Edits to a minibinder against CutA

The target was the bacterial divalent-cation tolerance protein CutA.

Target sequence: MTGQENKLLLIYTTLESVEDAKSVGRALVESKLAACVNILPAMTAIYEWQGELQEAGEVVMLIKTRKGCLDEALARAKEMHPYDTPALLVIEPSEVDRDFAAWIVEQTSAP

Starting binder: PGPINWPKYIRYLMEEIADLKRQLAASTDGAERRELTEQLEMHIRMLKRALARAKAEGVITDAEARAVLIEVANQ

Backbone model:
Amino acid sequence: MTGQENKLLLIYTTLESVEDAKSVGRALVESKLAACVNILPAMTAIYEWQGELQEAGEVVMLIKTRKGCLDEALARAKEMHPYDTPALLVIEPSEVDRDFAAWIVEQTSAP
Amino acid sequence: PGPINWPKYIRYLMEEIADLKRQLAASTDGAERRELTEQLEMHIRMLKRALARAKAEGVITDAEARAVLIEVANQ
């Protein structure tokens, strides 16, 4: 079922710094587990920790990959992630431009 | 957000530095060498910051932090 394995998916994660995101993102792209990553260098996280409201600057990274790479991409992202329990969410686009989807498949396939 | 797993993170940074040094030793292309050098320098900075923070949090000792830097220097 190669068509289902070629379905484009996004992995959403957050990191402490742009440098961390570059390190993880570069490794994923070099291993062809992701076609590309987008690093959004400024995000404000608001959350409760040990009974106190926290506000911290973080980085968002969007990892563009395909279904066939997903399990391995998640496992590798988790291994490389500084956080003990990182946010790793899979987002499924309802529709994707055909040419872009083809590019994603090409970038996540062995030569 | 969340707590950093310092042993995992430090081990990852050490492994990445070792891999970058291996890639740099094998590289003869000028542009590739510049890119690898930038990545290596970035990861060394990340490691030094991680060691300082892990020490400040009591996860590692000063001796352990120095041992990591010596090991990385000898790669």
């Amino acid at each position: 079922m190669t068509g289902q394995e070629n379905k484009l998916l996004l992995i959403y994660t957050t990191l402490e710094s742009v440098e961390d995101a570059k390190s993880v993102g570069r490794a994923l792209v070099e291993s062809k587990l992701a076609a590309c990553v987008n690093i959004l260098p400024a995000m404000t996280a608001i959350y409760e920790w040990q009974g106190e409201l926290q506000e911290a600057g973080e980085v968002v990274m969007l990892i563009k990959t395909r279904k066939g790479c997903l399990d391995e991409a998640l496992a590798r992202a988790k291994e490389m992630h500084p956080y003990d329990t990182p946010a790793l969410l899979v987002i499924e686009p309802s529709e994707v431009d055909r040419d872009f989807a083809a590019w994603i498949v090409e970038q996540t396939s062995a030569p | 957000p969340g707590p950093i797993n310092w042993p995992k993170y430090i081990r990852y940074l050490m492994e990445e530095i070792a891999d970058l040094k291996r890639q740099l030793a094998a590289s003869t292309d000028g542009a590739e060498r510049r890119e690898l050098t930038e990545q290596l320098e970035m990861h060394i900075r990340m490691l030094k910051r991680a060691l300082a923070r892990a020490k400040a949090e009591g996860v590692i000792t000063d001796a352990e932090a120095r041992a990591v830097l010596i090991e990385v220097a000898n790669q």

All structures and binding effects here are model predictions, and experiments might show otherwise.

Round 1. The binder's first helix received Tyr9Phe and Glu15Arg. Tyr9 had hydrogen-bonded to target Asp20 and lain against it and Pro82, while Glu15 had no lasting contact. Predicted binding was stronger, and this design became the parent, the running best on which further edits were made. Phe9 kept the packing without the hydrogen bond, Arg15 formed a salt bridge with target Glu79, and binder Met46 gained contact with target Ser23. Either edit could have contributed.

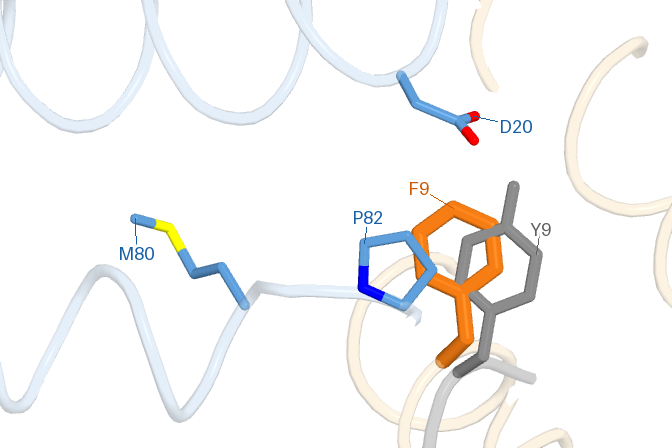
Tyr9Phe is shown with the old side chain in gray, the new one in orange, and target Asp20, Met80 and Pro82 in blue. Throughout, dashed lines are the polar contacts of just the one model drawn; a bond that most other predictions lack is treated as absent in the text.

Round 2. Arg49Phe, in the binder's second helix, replaced a residue that formed a salt bridge with target Glu19. Predicted affinity was much lower. The model could not place the variant reliably, so its contacts were unknown. A bulky, nonpolar ring may suit this charged site poorly.

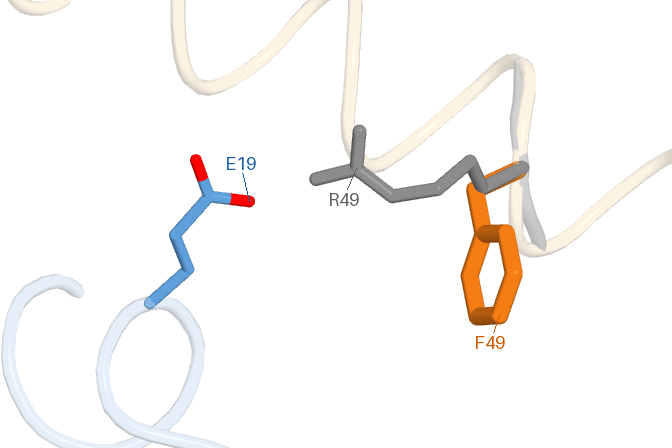
Arg49Phe, overlaid on the parent's pose, is shown with target Glu19.

Round 3. Met42, which rested against target Glu19 from the binder's second helix, was changed by Met42Asn. The edit was expected to hurt binding. Asn42 hardly reached Glu19, suggesting that methionine's longer side chain supplied useful packing.

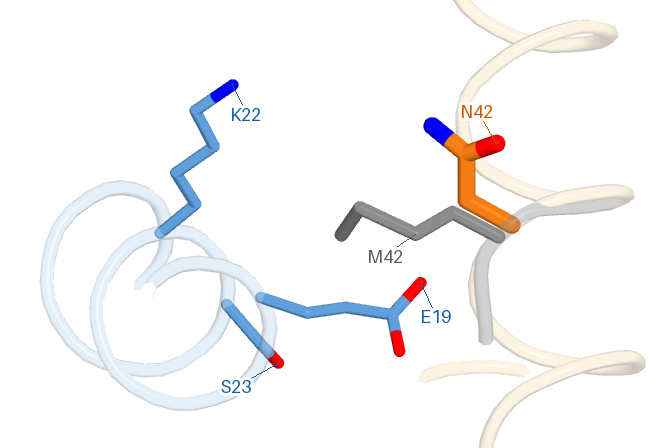
Met42Asn is shown with target Glu19, Lys22 and Ser23.

Round 4. Asn5Lys was combined with Met42Lys. In the binder's N-terminal loop, Asn5 had made a backbone hydrogen bond with target Pro82 and had both hydrogen-bonded to and touched Asp84; Met42 had contacted target Glu19. Predicted binding was far weaker. No dependable pose emerged, although both lysines replaced neighbors of acidic residues, and the loss could not be assigned to either edit.

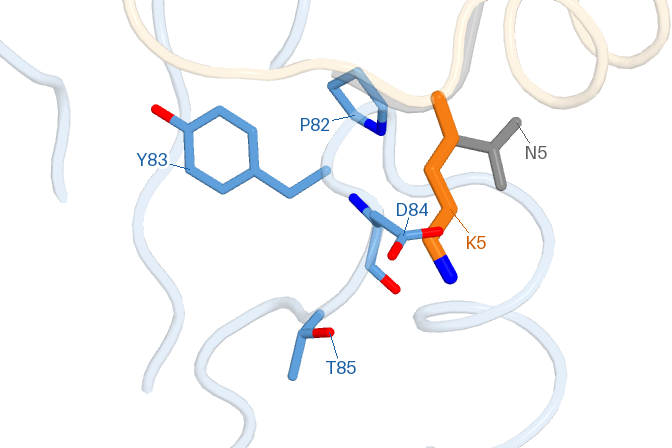
Asn5Lys, overlaid on the parent's pose, is shown with target Pro82, Tyr83, Asp84 and Thr85.

Round 5. Tyr12His altered a first-helix residue that hydrogen-bonded to the side chain and backbone of target Ser23 and leaned on Met80. Predicted affinity was higher, making this the new parent. His12 kept the bond to the Ser23 side chain and the Met80 contact, and binder Lys8 gained contact with target Glu79. Binder Arg15 and Glu16 also came near like charges, target Arg76 and Glu30 respectively. The smaller polar ring may have let the helix settle more favorably.

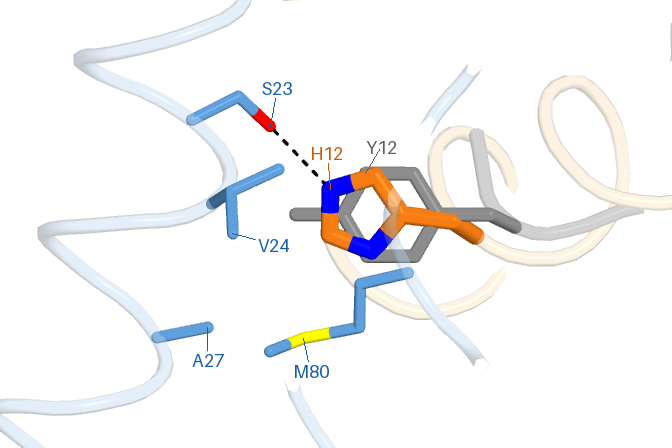
Tyr12His is shown with target Ser23, Val24, Ala27 and Met80.

Round 6. The edits were Asn5Tyr and Met46Glu. Asn5 had held target Pro82 and Asp84, while Met46, in the second helix, lay across target Glu19, Asp20 and Ser23. Together they were expected to hurt binding greatly. The variant's placement was uncertain. Charge repulsion at Glu46 and loss of the Asn5 side chain were both plausible causes.

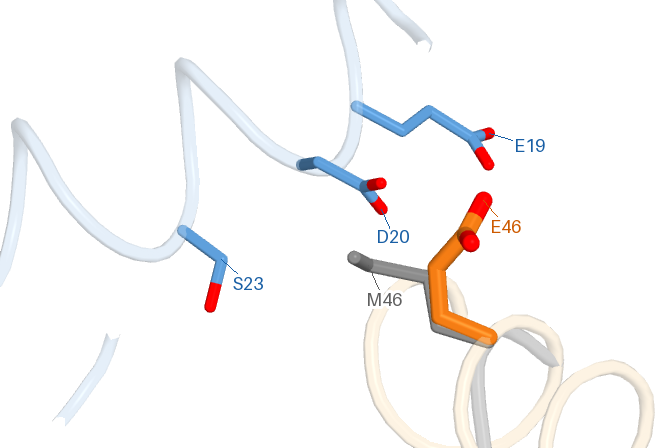
Met46Glu, overlaid on the parent's pose, is shown with target Glu19, Asp20 and Ser23.

Round 7. Phe9Tyr restored the original hydroxyl to the binder ring lying against target Asp20 and Pro82. Predicted affinity fell sharply. Tyr9 regained the hydrogen bond to Asp20, but binder His12 lost its bond to target Ser23, and binder Lys8 lost contact with target Glu79. Accommodating the hydroxyl may have shifted the helix, which suggested that Tyr9Phe had contributed in round 1.

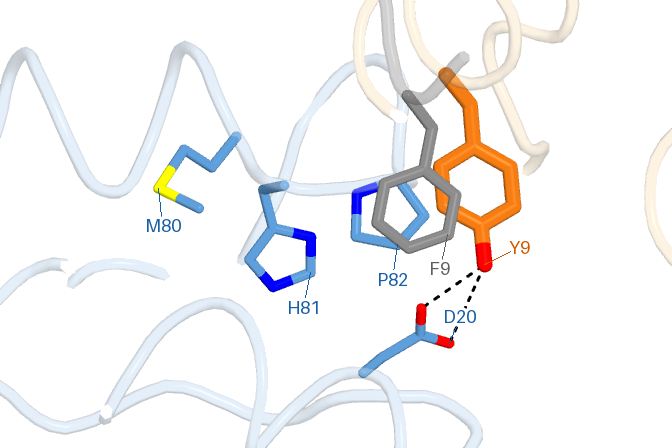
Phe9Tyr is shown with target Asp20, Met80, His81 and Pro82.

Round 8. Gly2Pro changed a binder loop residue that only grazed target Tyr83. The variant had much weaker predicted binding. Yet Pro2 touched target Tyr83 and Thr85, and binder Pro1 gained contacts with target Ala56 and Tyr83. The contacts did not explain the result; the loop may need glycine's backbone freedom.

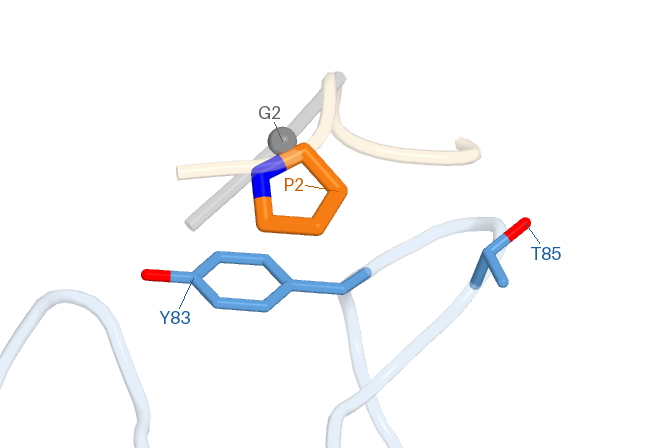
Gly2Pro is shown with target Tyr83 and Thr85.

Round 9. In the binder's second helix, Gln39Phe replaced a side chain lying against target Arg26. Predicted affinity was about the same, and the parent was retained. Phe39 also rested on Arg26, and binder Gln23 gained a hydrogen bond to target Glu30. An amide and a ring apparently served about equally well here.

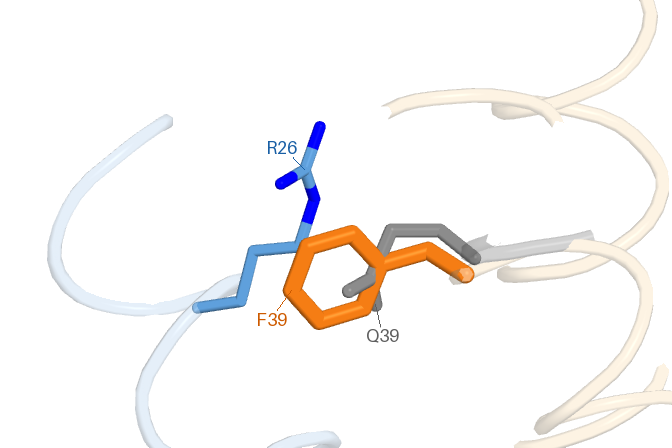
Gln39Phe is shown with target Arg26.

Round 10. Phe9Lys put a positive charge in place of the ring that contacted target Asp20 and Pro82. This was expected to hurt binding severely. Lys9 formed a salt bridge with Asp20 and still touched Pro82, but binder Ile4 lost contact with Pro82, and binder Lys8 lost its hydrogen bond to the target's Tyr83 backbone. As with tyrosine, a polar link to Asp20 seemed a poor substitute for the fit of a nonpolar ring.

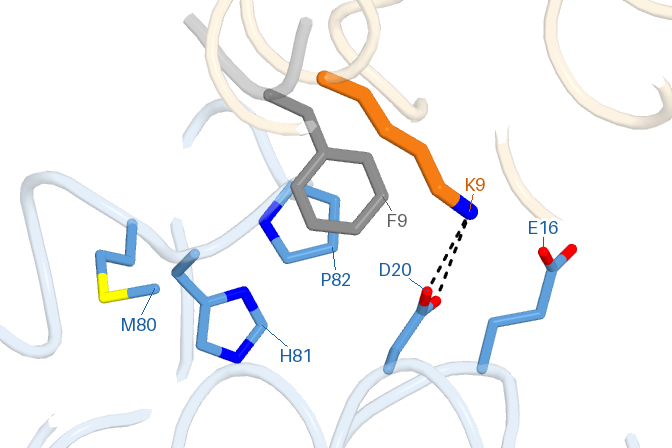
Phe9Lys is shown with target Glu16, Asp20, Met80, His81 and Pro82.

Round 11. Phe9Lys was paired with Leu20Thr, both in the binder's first helix. Phe9 had rested on target Asp20 and Pro82, whereas Leu20 had no steady partner on the target. Predicted binding was far weaker than the parent's. Lys9 again bridged to Asp20, binder Ile4 again lost Pro82, and Thr20 stayed out of the interface. Given round 10, the lysine alone could account for the loss.

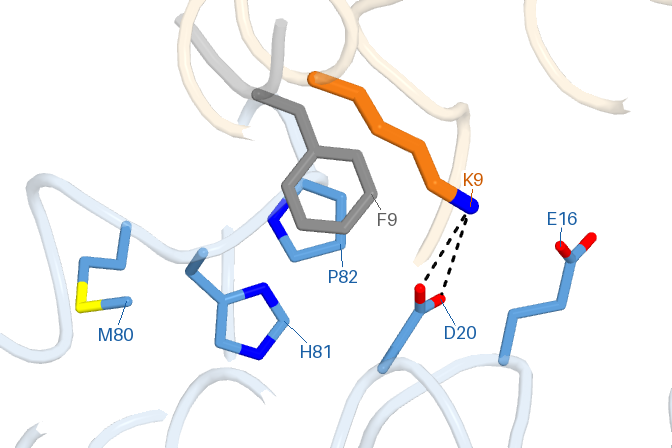
Phe9Lys, here in the double variant, is shown with target Glu16, Asp20, Met80, His81 and Pro82.

Round 12. Gly2Val and Arg49Asn changed the loop residue that brushed target Tyr83 and the helix residue that bridged to target Glu19. Much lower affinity was predicted. Val2 lay against Tyr83, Asn49 made no lasting contact, and binder Pro1 lost target Glu58. A less flexible loop, the missing salt bridge or both may have been responsible.

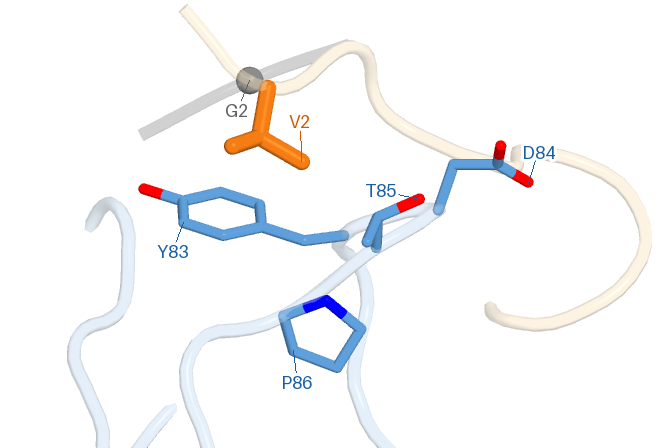
Gly2Val is shown with target Tyr83, Asp84, Thr85 and Pro86.

Round 13. The binder's second helix received Glu35Pro and Arg53Leu. Glu35 had formed a salt bridge with target Arg26, and Arg53 with target Glu16. The pair was expected to hurt binding substantially. Neither new residue held a contact with the target. The lost charge pairs probably mattered, and proline may have disturbed the helix, but these effects were not separated.

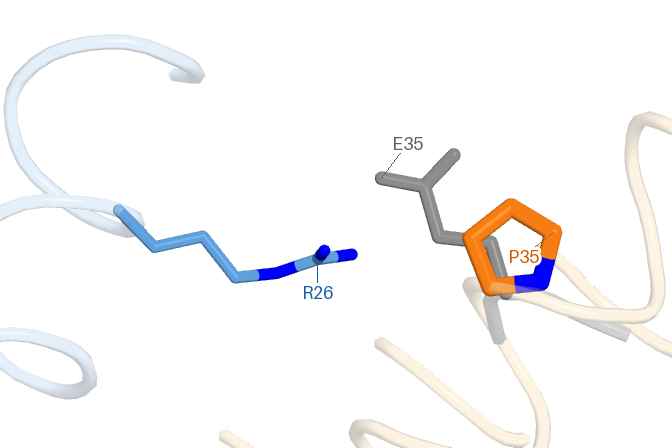
Glu35Pro is shown with target Arg26.

Round 14. Asn5Val replaced the binder loop residue that hydrogen-bonded to target Asp84 and to the backbone of Pro82. Predicted binding weakened greatly. Val5 kept the backbone bond and still touched Asp84, but its nonpolar side chain could not hydrogen-bond to it. That bond therefore appeared important for securing the loop.

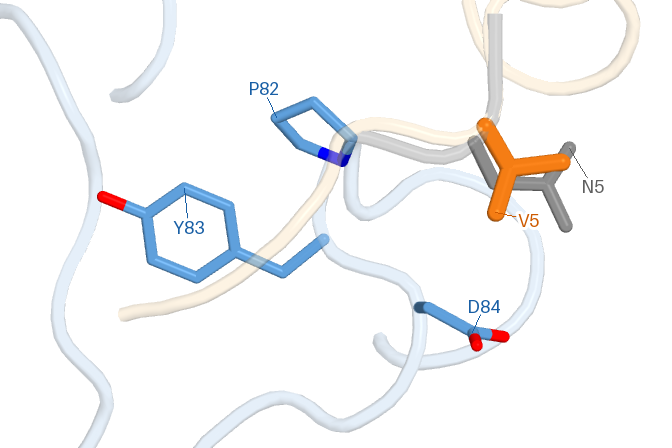
Asn5Val is shown with target Pro82, Tyr83 and Asp84.

Round 15. Binder Ile4, nestled against target Pro82 and Tyr83, was changed by Ile4Glu. Predicted affinity was far lower. The model found no trustworthy arrangement for the complex. A carboxylate was probably ill suited to these rings, particularly with target Asp84 nearby.

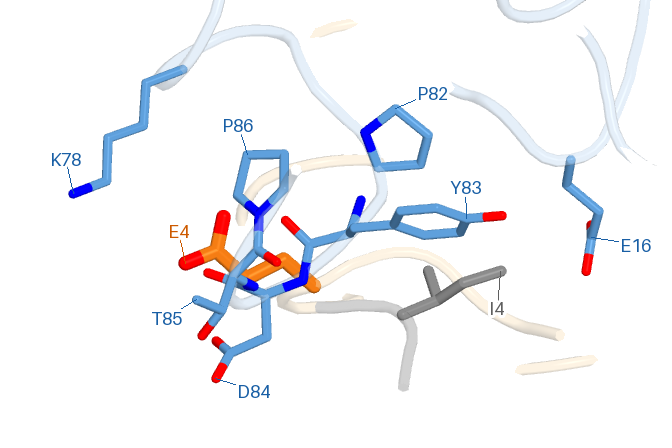
Ile4Glu, overlaid on the parent's pose, is shown with target Glu16, Lys78 and Pro82 through Pro86.

Round 16. Glu35Leu and Arg49Met replaced the binder's salt-bridge partners for target Arg26 and Glu19, respectively. The combination was expected to hurt binding badly. Its pose was too uncertain to interpret. Nonpolar side chains may fit these charged sites poorly, though neither edit was tested alone.

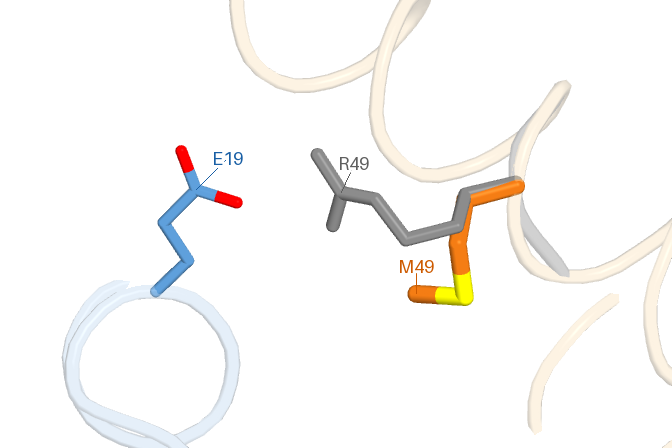
Arg49Met, overlaid on the parent's pose, is shown with target Glu19.

Round 17. Arg49Glu was combined with Val68Ile. Arg49 had bridged to target Glu19, while Val68, in the binder's third helix, had no steady target contact. Predicted binding was essentially unchanged, and the parent was kept. Glu49 sat near the like charge of Glu19, Ile68 stayed clear of the target, and binder Pro1 gained contact with target Ala45. The contacts did not explain this tolerance. Unless Val68Ile compensated, the Arg49 salt bridge was dispensable.

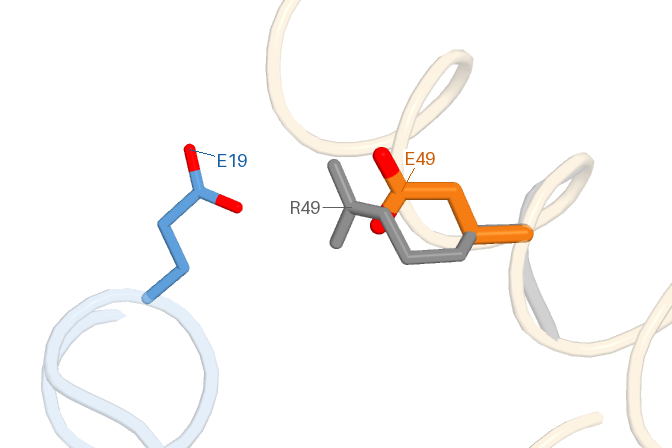
Arg49Glu is shown with target Glu19.

The best design was that of round 5, carrying Tyr9Phe, Tyr12His and Glu15Arg. Its predicted binding was much stronger than the starting binder's, and its interface was modelled with confidence.

Final binder: PGPINWPKFIRHLMREIADLKRQLAASTDGAERRELTEQLEMHIRMLKRALARAKAEGVITDAEARAVLIEVANQ

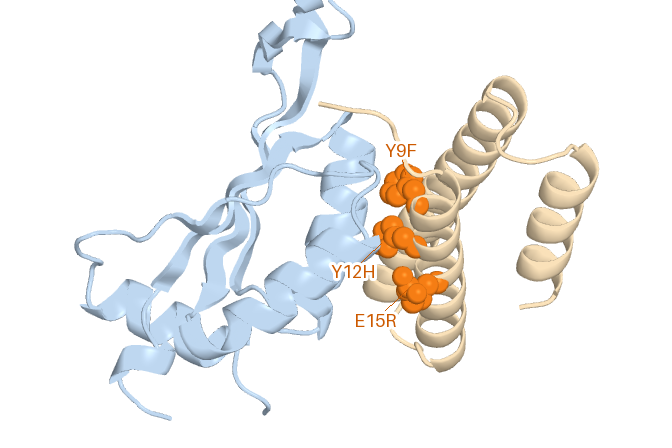
The final complex is shown with the target in pale blue, the binder in pale orange and the side chains that differ from the start as orange spheres.

The predictions favored a binder that held the target's Pro82–Asp84 loop with a nonpolar Ile4 and a hydrogen-bonding Asn5, preceded by a flexible Gly2. In the first helix, they favored a nonpolar Phe9 against target Asp20 and Pro82, and the compact, polar His12 at target Ser23 and Met80. Binder Lys8 hydrogen-bonded to the target backbone at Lys78, His81 and Tyr83, and Arg15 paired with target Glu79, although neither contribution was isolated.

In the second helix, the predictions preferred the long Met42 to asparagine beside target Glu19, and accepted glutamine or phenylalanine at position 39. Evidence for keeping Met46 and the salt bridges of Glu35 and Arg53 came only from paired edits. Position 49 tolerated arginine or, alongside Val68Ile, glutamate, but not phenylalanine. The predictions argued against proline at binder position 2, an acid at 4, valine at 5, and tyrosine or lysine at 9, even where such an edit added a contact.